# Fitting an antibody Fv to the pyocin activator PrtN

The site on the pyocin activator protein PrtN from Xanthomonadales posed a problem of mixed chemistry. Its helices carried acidic side chains beside a few hydrophobic ones, and its loops offered exposed backbone and basic residues. A binder had to suit both kinds of surface at once.

Target: MGSKSLEQRLLDSLLSNWGYVMGSAGLRQALGFSSQAALRVAIATRRVPFQVFPIEGRKGPFALTHDVADWLASRGAPPEDEKLPPRRNRARQKST

Starting Fv: VH: EVQLQESGPSLVKPSQTLSLTCSVTGDSVAQARWSWIRKFPGNKLEYMGYIDYSGSTYYHPSLKSRISITRDTSKNQYYLQLNSVTTEDTATYYCASSNLAVWGAGTTVTVSS VL: DIVLTQSPATLSVTPGDSVSLSCRASQSIDSSLHWYQQKSHESPRLLIKYASISMSGIPSRFSGSGSGTDFTLSINSVETEDFGMYFCQQTYYEPTTFGGGTKLEIK

Backbone model:
Amino acid sequence: MGSKSLEQRLLDSLLSNWGYVMGSAGLRQALGFSSQAALRVAIATRRVPFQVFPIEGRKGPFALTHDVADWLASRGAPPEDEKLPPRRNRARQKST
Amino acid sequence: EVQLQESGPSLVKPSQTLSLTCSVTGDSVAQARWSWIRKFPGNKLEYMGYIDYSGSTYYHPSLKSRISITRDTSKNQYYLQLNSVTTEDTATYYCASSNLAVWGAGTTVTVSS
Amino acid sequence: DIVLTQSPATLSVTPGDSVSLSCRASQSIDSSLHWYQQKSHESPRLLIKYASISMSGIPSRFSGSGSGTDFTLSINSVETEDFGMYFCQQTYYEPTTFGGGTKLEIK
């Protein structure tokens, strides 16, 4: 029996912190941008290759957590102790 | 658009080393993780391993003593080397992106005397 | 290693039929199960990732469901271009593994 894959460990961490859909705050933190403006520029200039989308009545952008995990995993070996900055409300996303 | 293409010999003799090249366009070998997969006669797929952005590798445990995956980032290529082949290594070999969403066309290698 | 058992091994159908292909994992892999199609003389094509997320450009007649150990690929109203091999793959545990495949063929 093998260990969890690197892809799965990263996915589990992102799901624990953000749930199945990541909004702009989660995207900024998981991808390491210094500001929301830097994230918007990266999206506009296609430096973020996964699909982002709007949700009716909500301030975007959004992405599927699975797409973010796939892209992060594809760009390298996982960071040591692949941990994302915890959100203050992480416990509430646990139920999704 | 990312494209991958395998190249190498189609016939290898037992006990020799199988060597294949994957040429990548539309993405950087140096900045991503890249895989090798093979399909045996009878449609059985086996994940062989990968090379990542740092040059670190992962190999399937059953192949670990015989396999080497390397790269040449200046040519945007990565390579498969499988030592001491037998007829059981006859398969179609594919290179693929790490999420296996993009595959090369595949190259069939027969191991026969 | 995680064994993925696909059934049936062969499925003979007439265009227009709706079908379900099964993939069963030897232990829970959550939703980290992916479906591929491979037609004769082509490389595999990723259809569905993470059990139910359709890849861009995949016809809506393809859908996936399941979690844990039992997974299903459904094809609503099979078209002539759908005949070929279908494989499942799990990415929860290393090494990643594939099922043995289901051949979808014309009756």

Numbering runs sequentially along each chain. All structures and outcomes were computed from predicted interfaces, not measured. Each candidate added its swaps to the best design so far, called the reference, and was compared with it.

## Heavy-chain D52R and S98D, light-chain Q27R

Heavy-chain D52 had no steady contact, S98 rested on target S74, and light-chain Q27 on target M1. Predicted affinity after these swaps turned out lower. D98 gained a hydrogen bond to target S74, but R52 only grazed the target and R27 lost its contact. The cause was unclear.

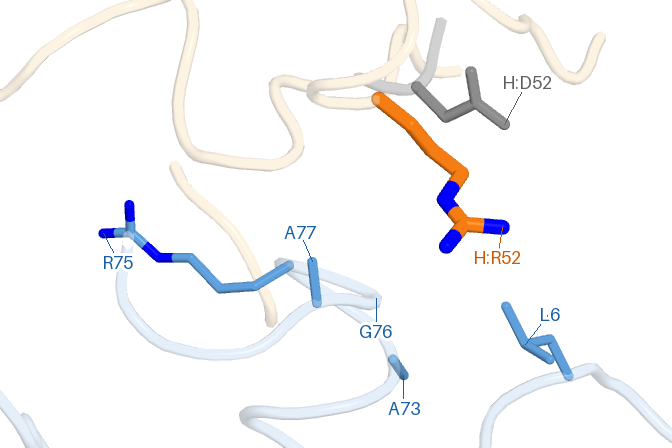
Heavy-chain D52R near target L6, A73 and G76, with the old side chain gray, the new one orange and the target blue. Dashes in these pictures mark polar contacts in a single prediction; the description keeps to bonds found in a majority of the models.

## Light-chain T91S, Y93M and E94T

T91 made a backbone hydrogen bond to target S5, and Y93 covered target M1 to S3. E94 paired backbones with target S3 but sat near the acidic target E7. This candidate was a keeper, predicted to bind better, and became the reference. Both backbone bonds survived, and M93 covered target G2 and S3. Neutral T94 may have helped by removing charge repulsion.

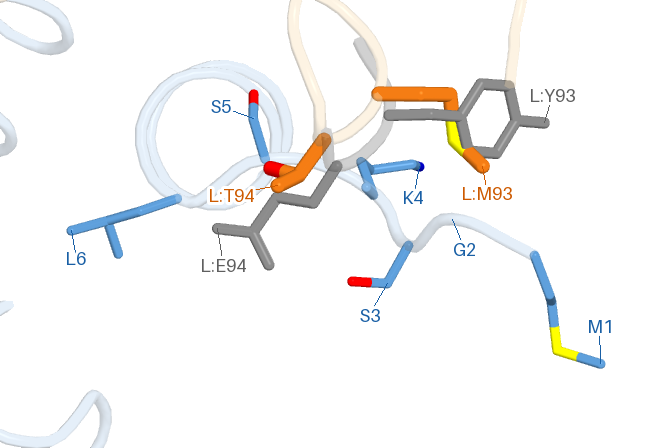
Light-chain Y93M and E94T beside target M1 to L6.

## Heavy-chain D52N and S54R, light-chain T96Y

None of the three old residues touched the target steadily. The takeaway was that predicted binding held steady, so the reference stayed. Y96 lay against target S5 and E7 and hydrogen-bonded to E7, while N52 and R54 found no partner. The contacts did not explain the lack of gain.

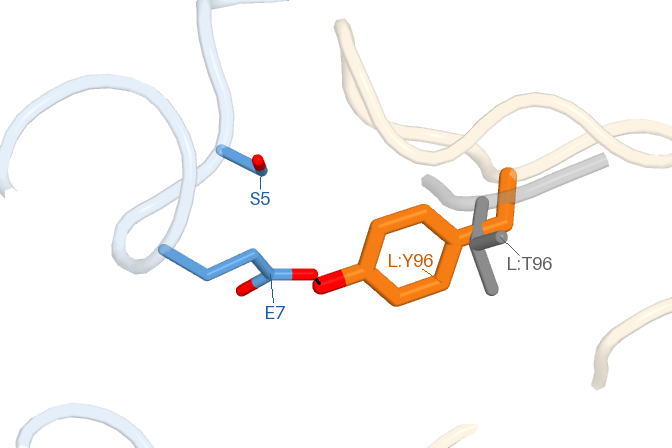
Light-chain T96Y with target S5 and E7.

## Light-chain D30G, Y50P and S91R

D30 sat near the like-charged target D12, and S91 bonded to target S5. Y50 lay across target L11, H66 and D70, hydrogen-bonding to D70. In predicted binding, this was a large step backward from the reference. R91 gained a salt bridge to target D70, but P50 merely brushed target H66. Losing the broad tyrosine ring probably outweighed the new charge pair.

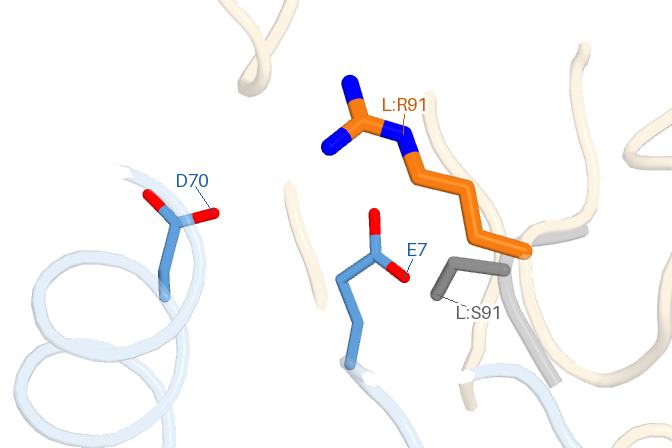
Light-chain S91R with target E7 and D70.

## Heavy-chain Q31Y, light-chain Y92D and T94Q

Heavy-chain Q31 made a backbone hydrogen bond to target R75. Light-chain Y92 lay on target K4 and Q8, and it and T94 paired backbones with target S5 and S3, respectively. Predicted affinity turned out far lower. No reliable pose emerged, though a short aspartate would plausibly cover less than the Y92 ring had.

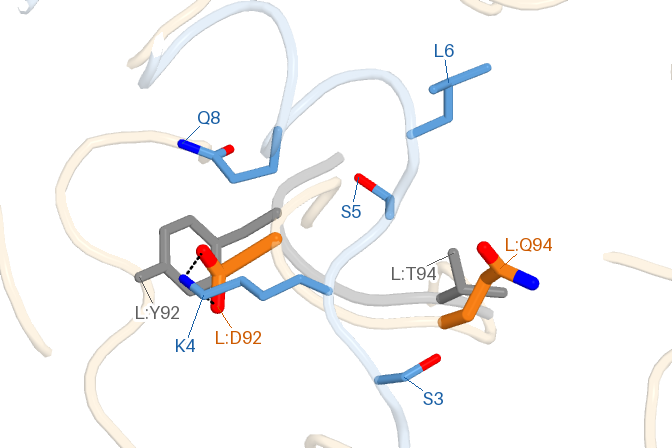
Light-chain Y92D and T94Q near target S3, K4, S5 and Q8.

## Heavy-chain S98G, light-chain S32L and Y50I

Heavy-chain S98 hydrogen-bonded to target S74, light-chain S32 to target Q8, and Y50 to target D70. The candidate was dropped, predicted to bind far worse. The model could not place it with confidence. Each swap removed a hydroxyl, which may have left polar target groups without partners.

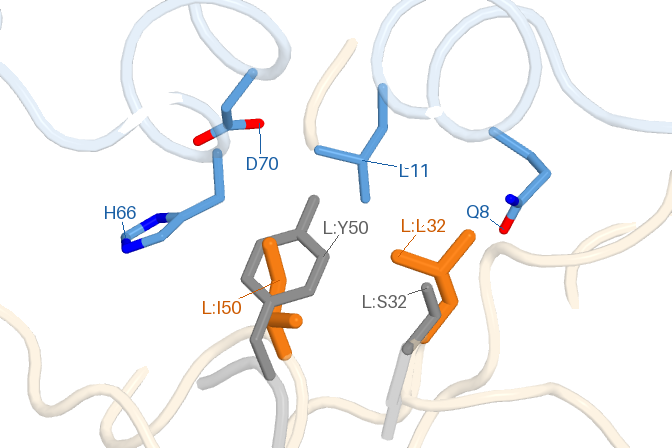
Light-chain Y50I and S32L near target Q8, L11, H66 and D70.

## Heavy-chain R33Y, light-chain K49P and Y92A

Heavy-chain R33 formed a salt bridge with target E7, and light-chain K49 another with target D67. Y92 covered target K4 and Q8. The takeaway was that predicted binding deteriorated sharply. The pose was uncertain, but removing two positive charges and a ring likely spoiled the match to this acidic surface.

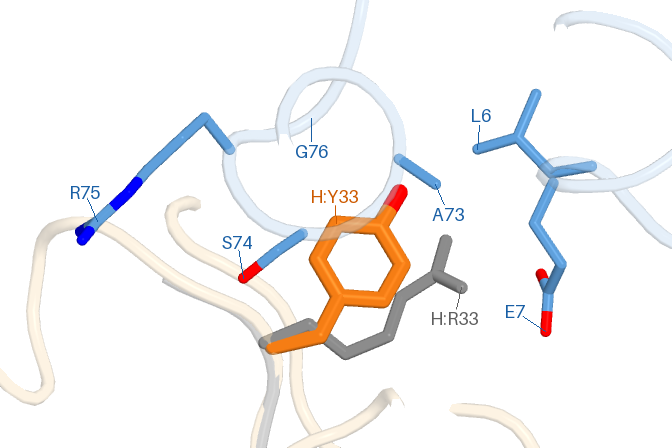
Heavy-chain R33Y, laid onto the earlier design's pose, near target E7 and S74.

## Heavy-chain R33K, light-chain S32N and Y50H

Heavy-chain R33 engaged target E7 and S74, light-chain S32 bonded to target Q8, and Y50 spanned target L11, H66 and D70. In predicted binding, these conservative swaps fell far behind the reference. All three kept their main polar bonds, but K33 stopped packing against target S74, and H50 against target L11 and D70. Shape apparently mattered alongside charge and hydrogen bonding.

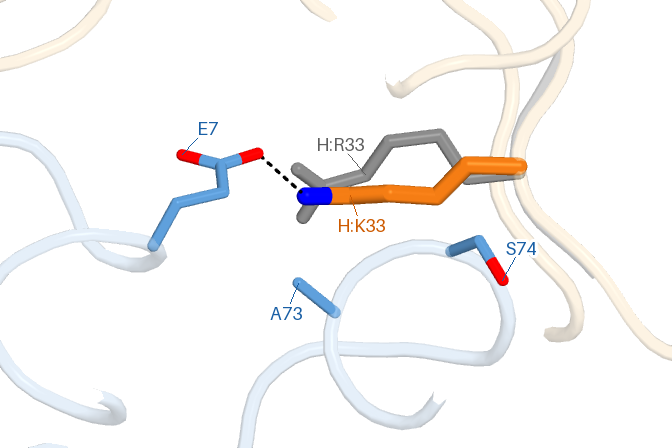
Heavy-chain R33K near target E7, A73 and S74, with the old binder laid onto the new pose.

## Heavy-chain D27N and R33L, light-chain Y50L

Heavy-chain D27 and R33 formed salt bridges with target R75 and E7, respectively, and light-chain Y50 hydrogen-bonded to target D70. Predicted affinity turned out much lower. Both leucines still packed against the target, but all three polar links vanished. Hydrophobic contact seemed a poor substitute.

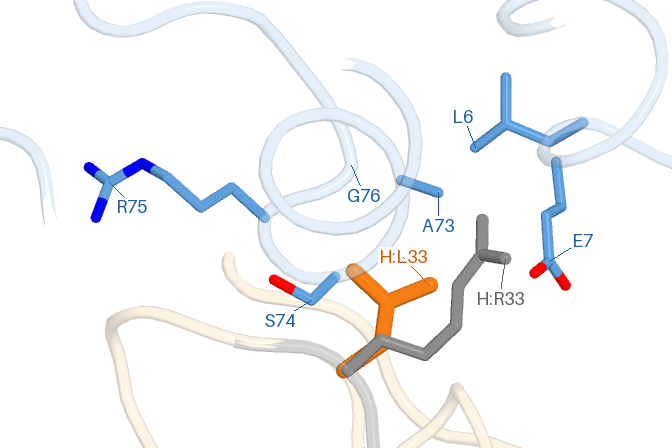
Heavy-chain R33L with target E7, S74 and R75.

## Heavy-chain Y53T and S54R, light-chain T96Y

Heavy-chain Y53 rested on target R75 and G76, while S54 and light-chain T96 had no steady partners. This candidate was kept as the new reference, with better predicted binding. T53 still touched target R75, R54 grazed target A77 and P78, and Y96 bonded to target E7. S54R and T96Y had brought no gain alongside D52N, so the smaller T53 may have helped the loop settle, though no candidate isolated it.

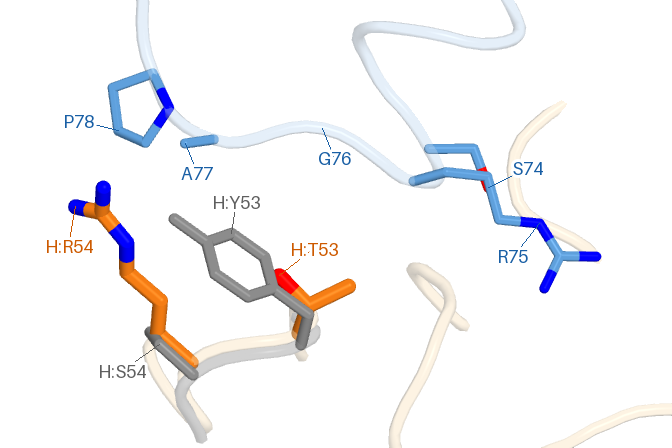
Heavy-chain Y53T and S54R beside target S74 to P78.

## Heavy-chain A32Y, W34L and D52N

A32 touched target R75, whereas W34 and D52 made no steady contact. The takeaway was that predicted binding improved, making this the reference. Y32 spread over target P49, W71 and S74, L34 made no contact, and N52 only skimmed the target. Heavy-chain Q31 and T53 gained backbone bonds to target W71 and S74, respectively, while D27 lost its salt bridge. Covering a hydrophobic patch with a ring plausibly contributed.

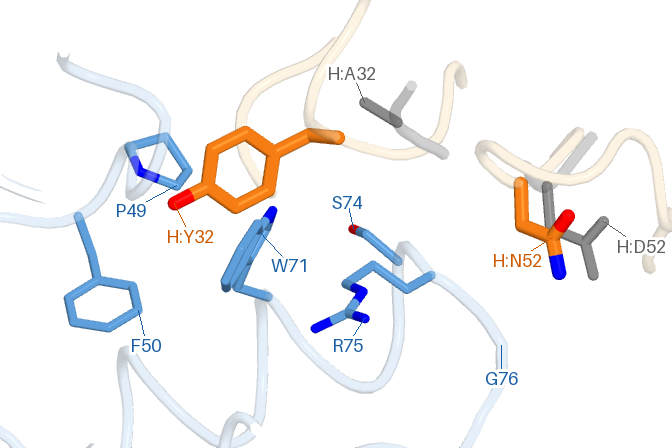
Heavy-chain A32Y and D52N near target P49, W71, S74 and R75, with the old binder laid onto the new pose.

## Heavy-chain R33Q, light-chain S32I and K49E

Heavy-chain R33 paired with target E7, light-chain S32 with target Q8, and K49 with target D67. In predicted binding, this was a major retreat from the reference. No dependable pose was found. Neutralizing one positive charge and reversing another probably suited the acidic helices badly.

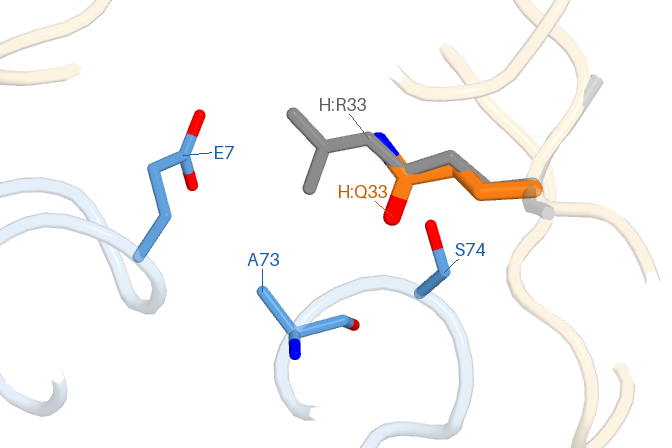
Heavy-chain R33Q, laid onto the earlier design's pose, near target E7, A73 and S74.

## Heavy-chain N52W and N99L, light-chain Y50W

Heavy-chain N52 skimmed target S74 to G76, N99 touched target D70, and light-chain Y50 spanned target L11, H66 and D70. Predicted affinity turned out lower. All three replacements made wider contact, and W50 kept the bond to target D70. However, the pose shifted and heavy-chain Q31 and Y32 left target P49, suggesting that the added bulk displaced useful contacts.

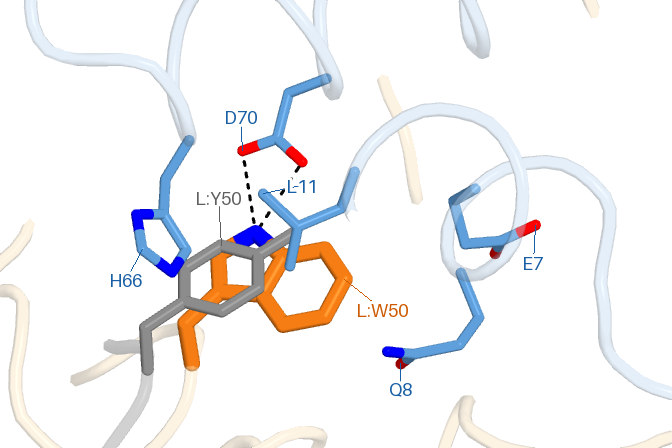
Light-chain Y50W with target E7, L11, H66 and D70.

## Heavy-chain R33L and T53L, light-chain D30N

Heavy-chain R33 bridged to target E7, and both it and T53 hydrogen-bonded to target S74. Light-chain D30 sat near target D12. The candidate was discarded, predicted to bind far worse. L33 kept only its packing, and L53 lost one bond to the backbone of target S74. These losses probably outweighed any relief of repulsion by N30.

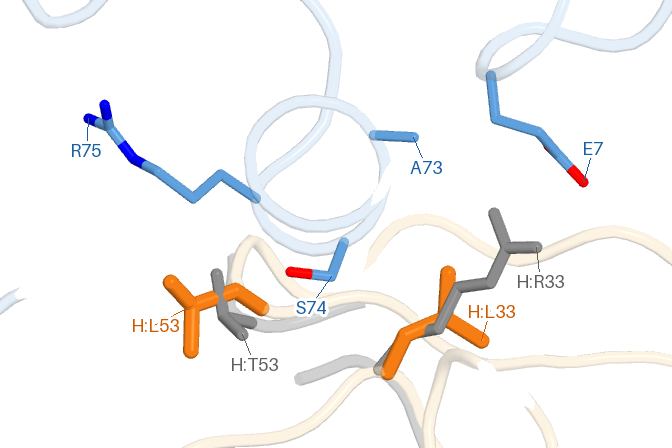
Heavy-chain R33L and T53L with target E7, S74 and R75.

## Heavy-chain R54E, light-chain Y92L and Y96D

Heavy-chain R54 bonded to the backbone of target R75 despite their like charges. Light-chain Y92 covered target K4 and Q8, and Y96 bonded to target E7. The takeaway was a steep decline in predicted binding. The pose was unresolved, but two rings were gone, and D96 may have repelled target E7.

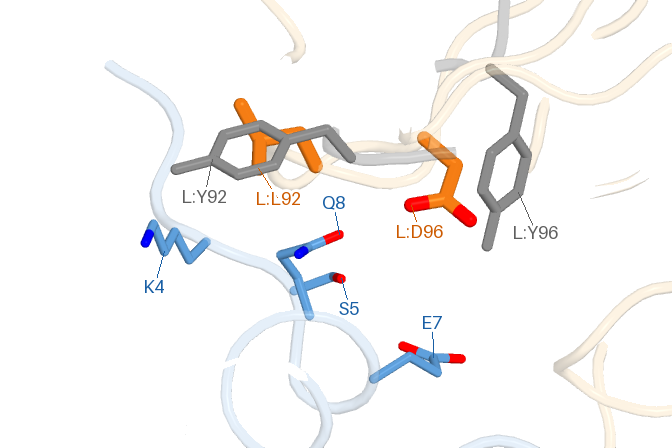
Light-chain Y92L and Y96D near target K4, S5, E7 and Q8.

## Heavy-chain T53Q, light-chain Y92H and T94H

Heavy-chain T53, light-chain Y92 and T94 each made two hydrogen bonds, to target S74, S5 and S3, respectively. In predicted binding, this was a long step back from the reference. Each replacement kept the backbone pairing but lost the second bond. The small threonine hydroxyls had probably suited the target's exposed backbone better.

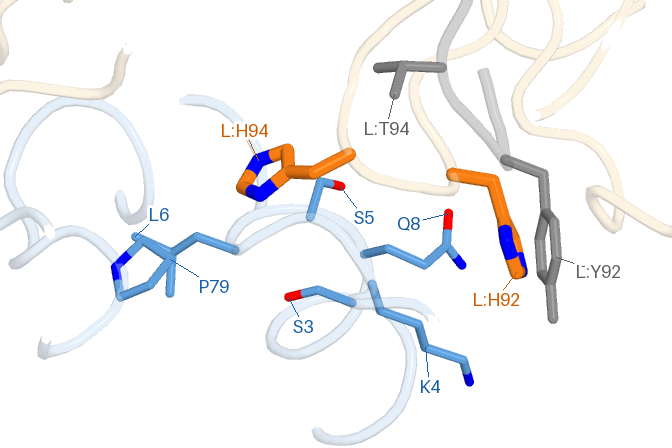
Light-chain Y92H and T94H near target S3, K4, S5 and Q8.

## Heavy-chain Y32K and R54Y, light-chain Y92F

Heavy-chain Y32 covered target P49, W71 and S74, R54 lay against target R75, and light-chain Y92 against target K4 and Q8. Predicted affinity turned out far lower. Y54 gained packing along target G76 to P78, and F92 kept its packing but lost one bond to target S5. K32 only grazed target S74, so uncovering the hydrophobic patch was a likely cost.

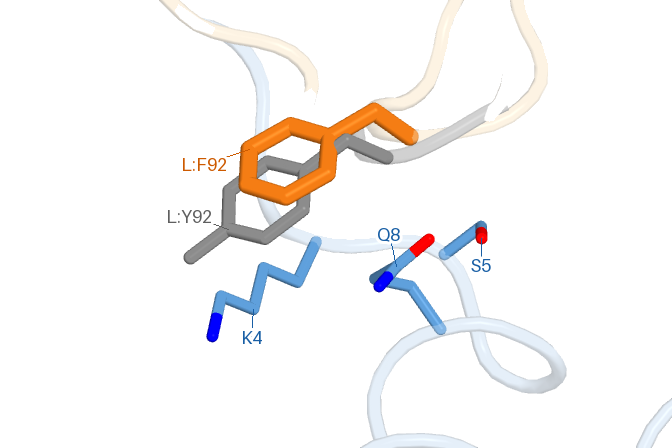
Light-chain Y92F with target K4, S5 and Q8.

## The resulting design and what the target wants

The best design carried heavy-chain A32Y, W34L, D52N, Y53T and S54R, with light-chain T91S, Y93M, E94T and T96Y. It had a confidently modelled interface and was predicted to bind far better than the start.

Final Fv: VH: EVQLQESGPSLVKPSQTLSLTCSVTGDSVAQYRLSWIRKFPGNKLEYMGYINTRGSTYYHPSLKSRISITRDTSKNQYYLQLNSVTTEDTATYYCASSNLAVWGAGTTVTVSS VL: DIVLTQSPATLSVTPGDSVSLSCRASQSIDSSLHWYQQKSHESPRLLIKYASISMSGIPSRFSGSGSGTDFTLSINSVETEDFGMYFCQQSYMTPYTFGGGTKLEIK

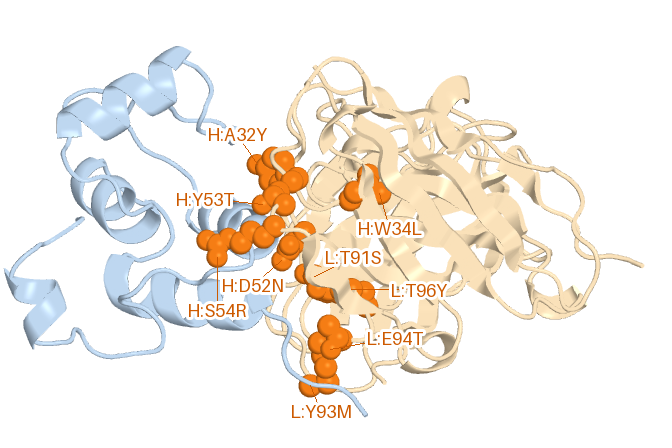
The whole final complex, with the target pale blue, the binder pale orange and side chains that differ from the start as orange spheres.

Swaps always came in groups, so preferences at single positions remained inferences. The predictions favored positive charges facing the acidic helices: heavy-chain R33 at target E7 and light-chain K49 at target D67. They favored tyrosines, which can both pack and hydrogen-bond, at heavy-chain 32 over target P49 and W71, light-chain 50 across target L11, H66 and D70, and light-chain 92 on target K4 and Q8. Light-chain Y96 added a bond to target E7. Small hydroxyl side chains suited heavy-chain 53 and light-chain 94, against the backbone of target S74 and S3, and light-chain 32, beside target Q8.

The predictions argued against acids near target E7 or D67, hydrophobic replacements for polar partners, and bulk that shifted the pose. Every candidate that replaced heavy-chain R33, light-chain Y50 or light-chain Y92 had weaker predicted binding, even when the replacement was chemically similar.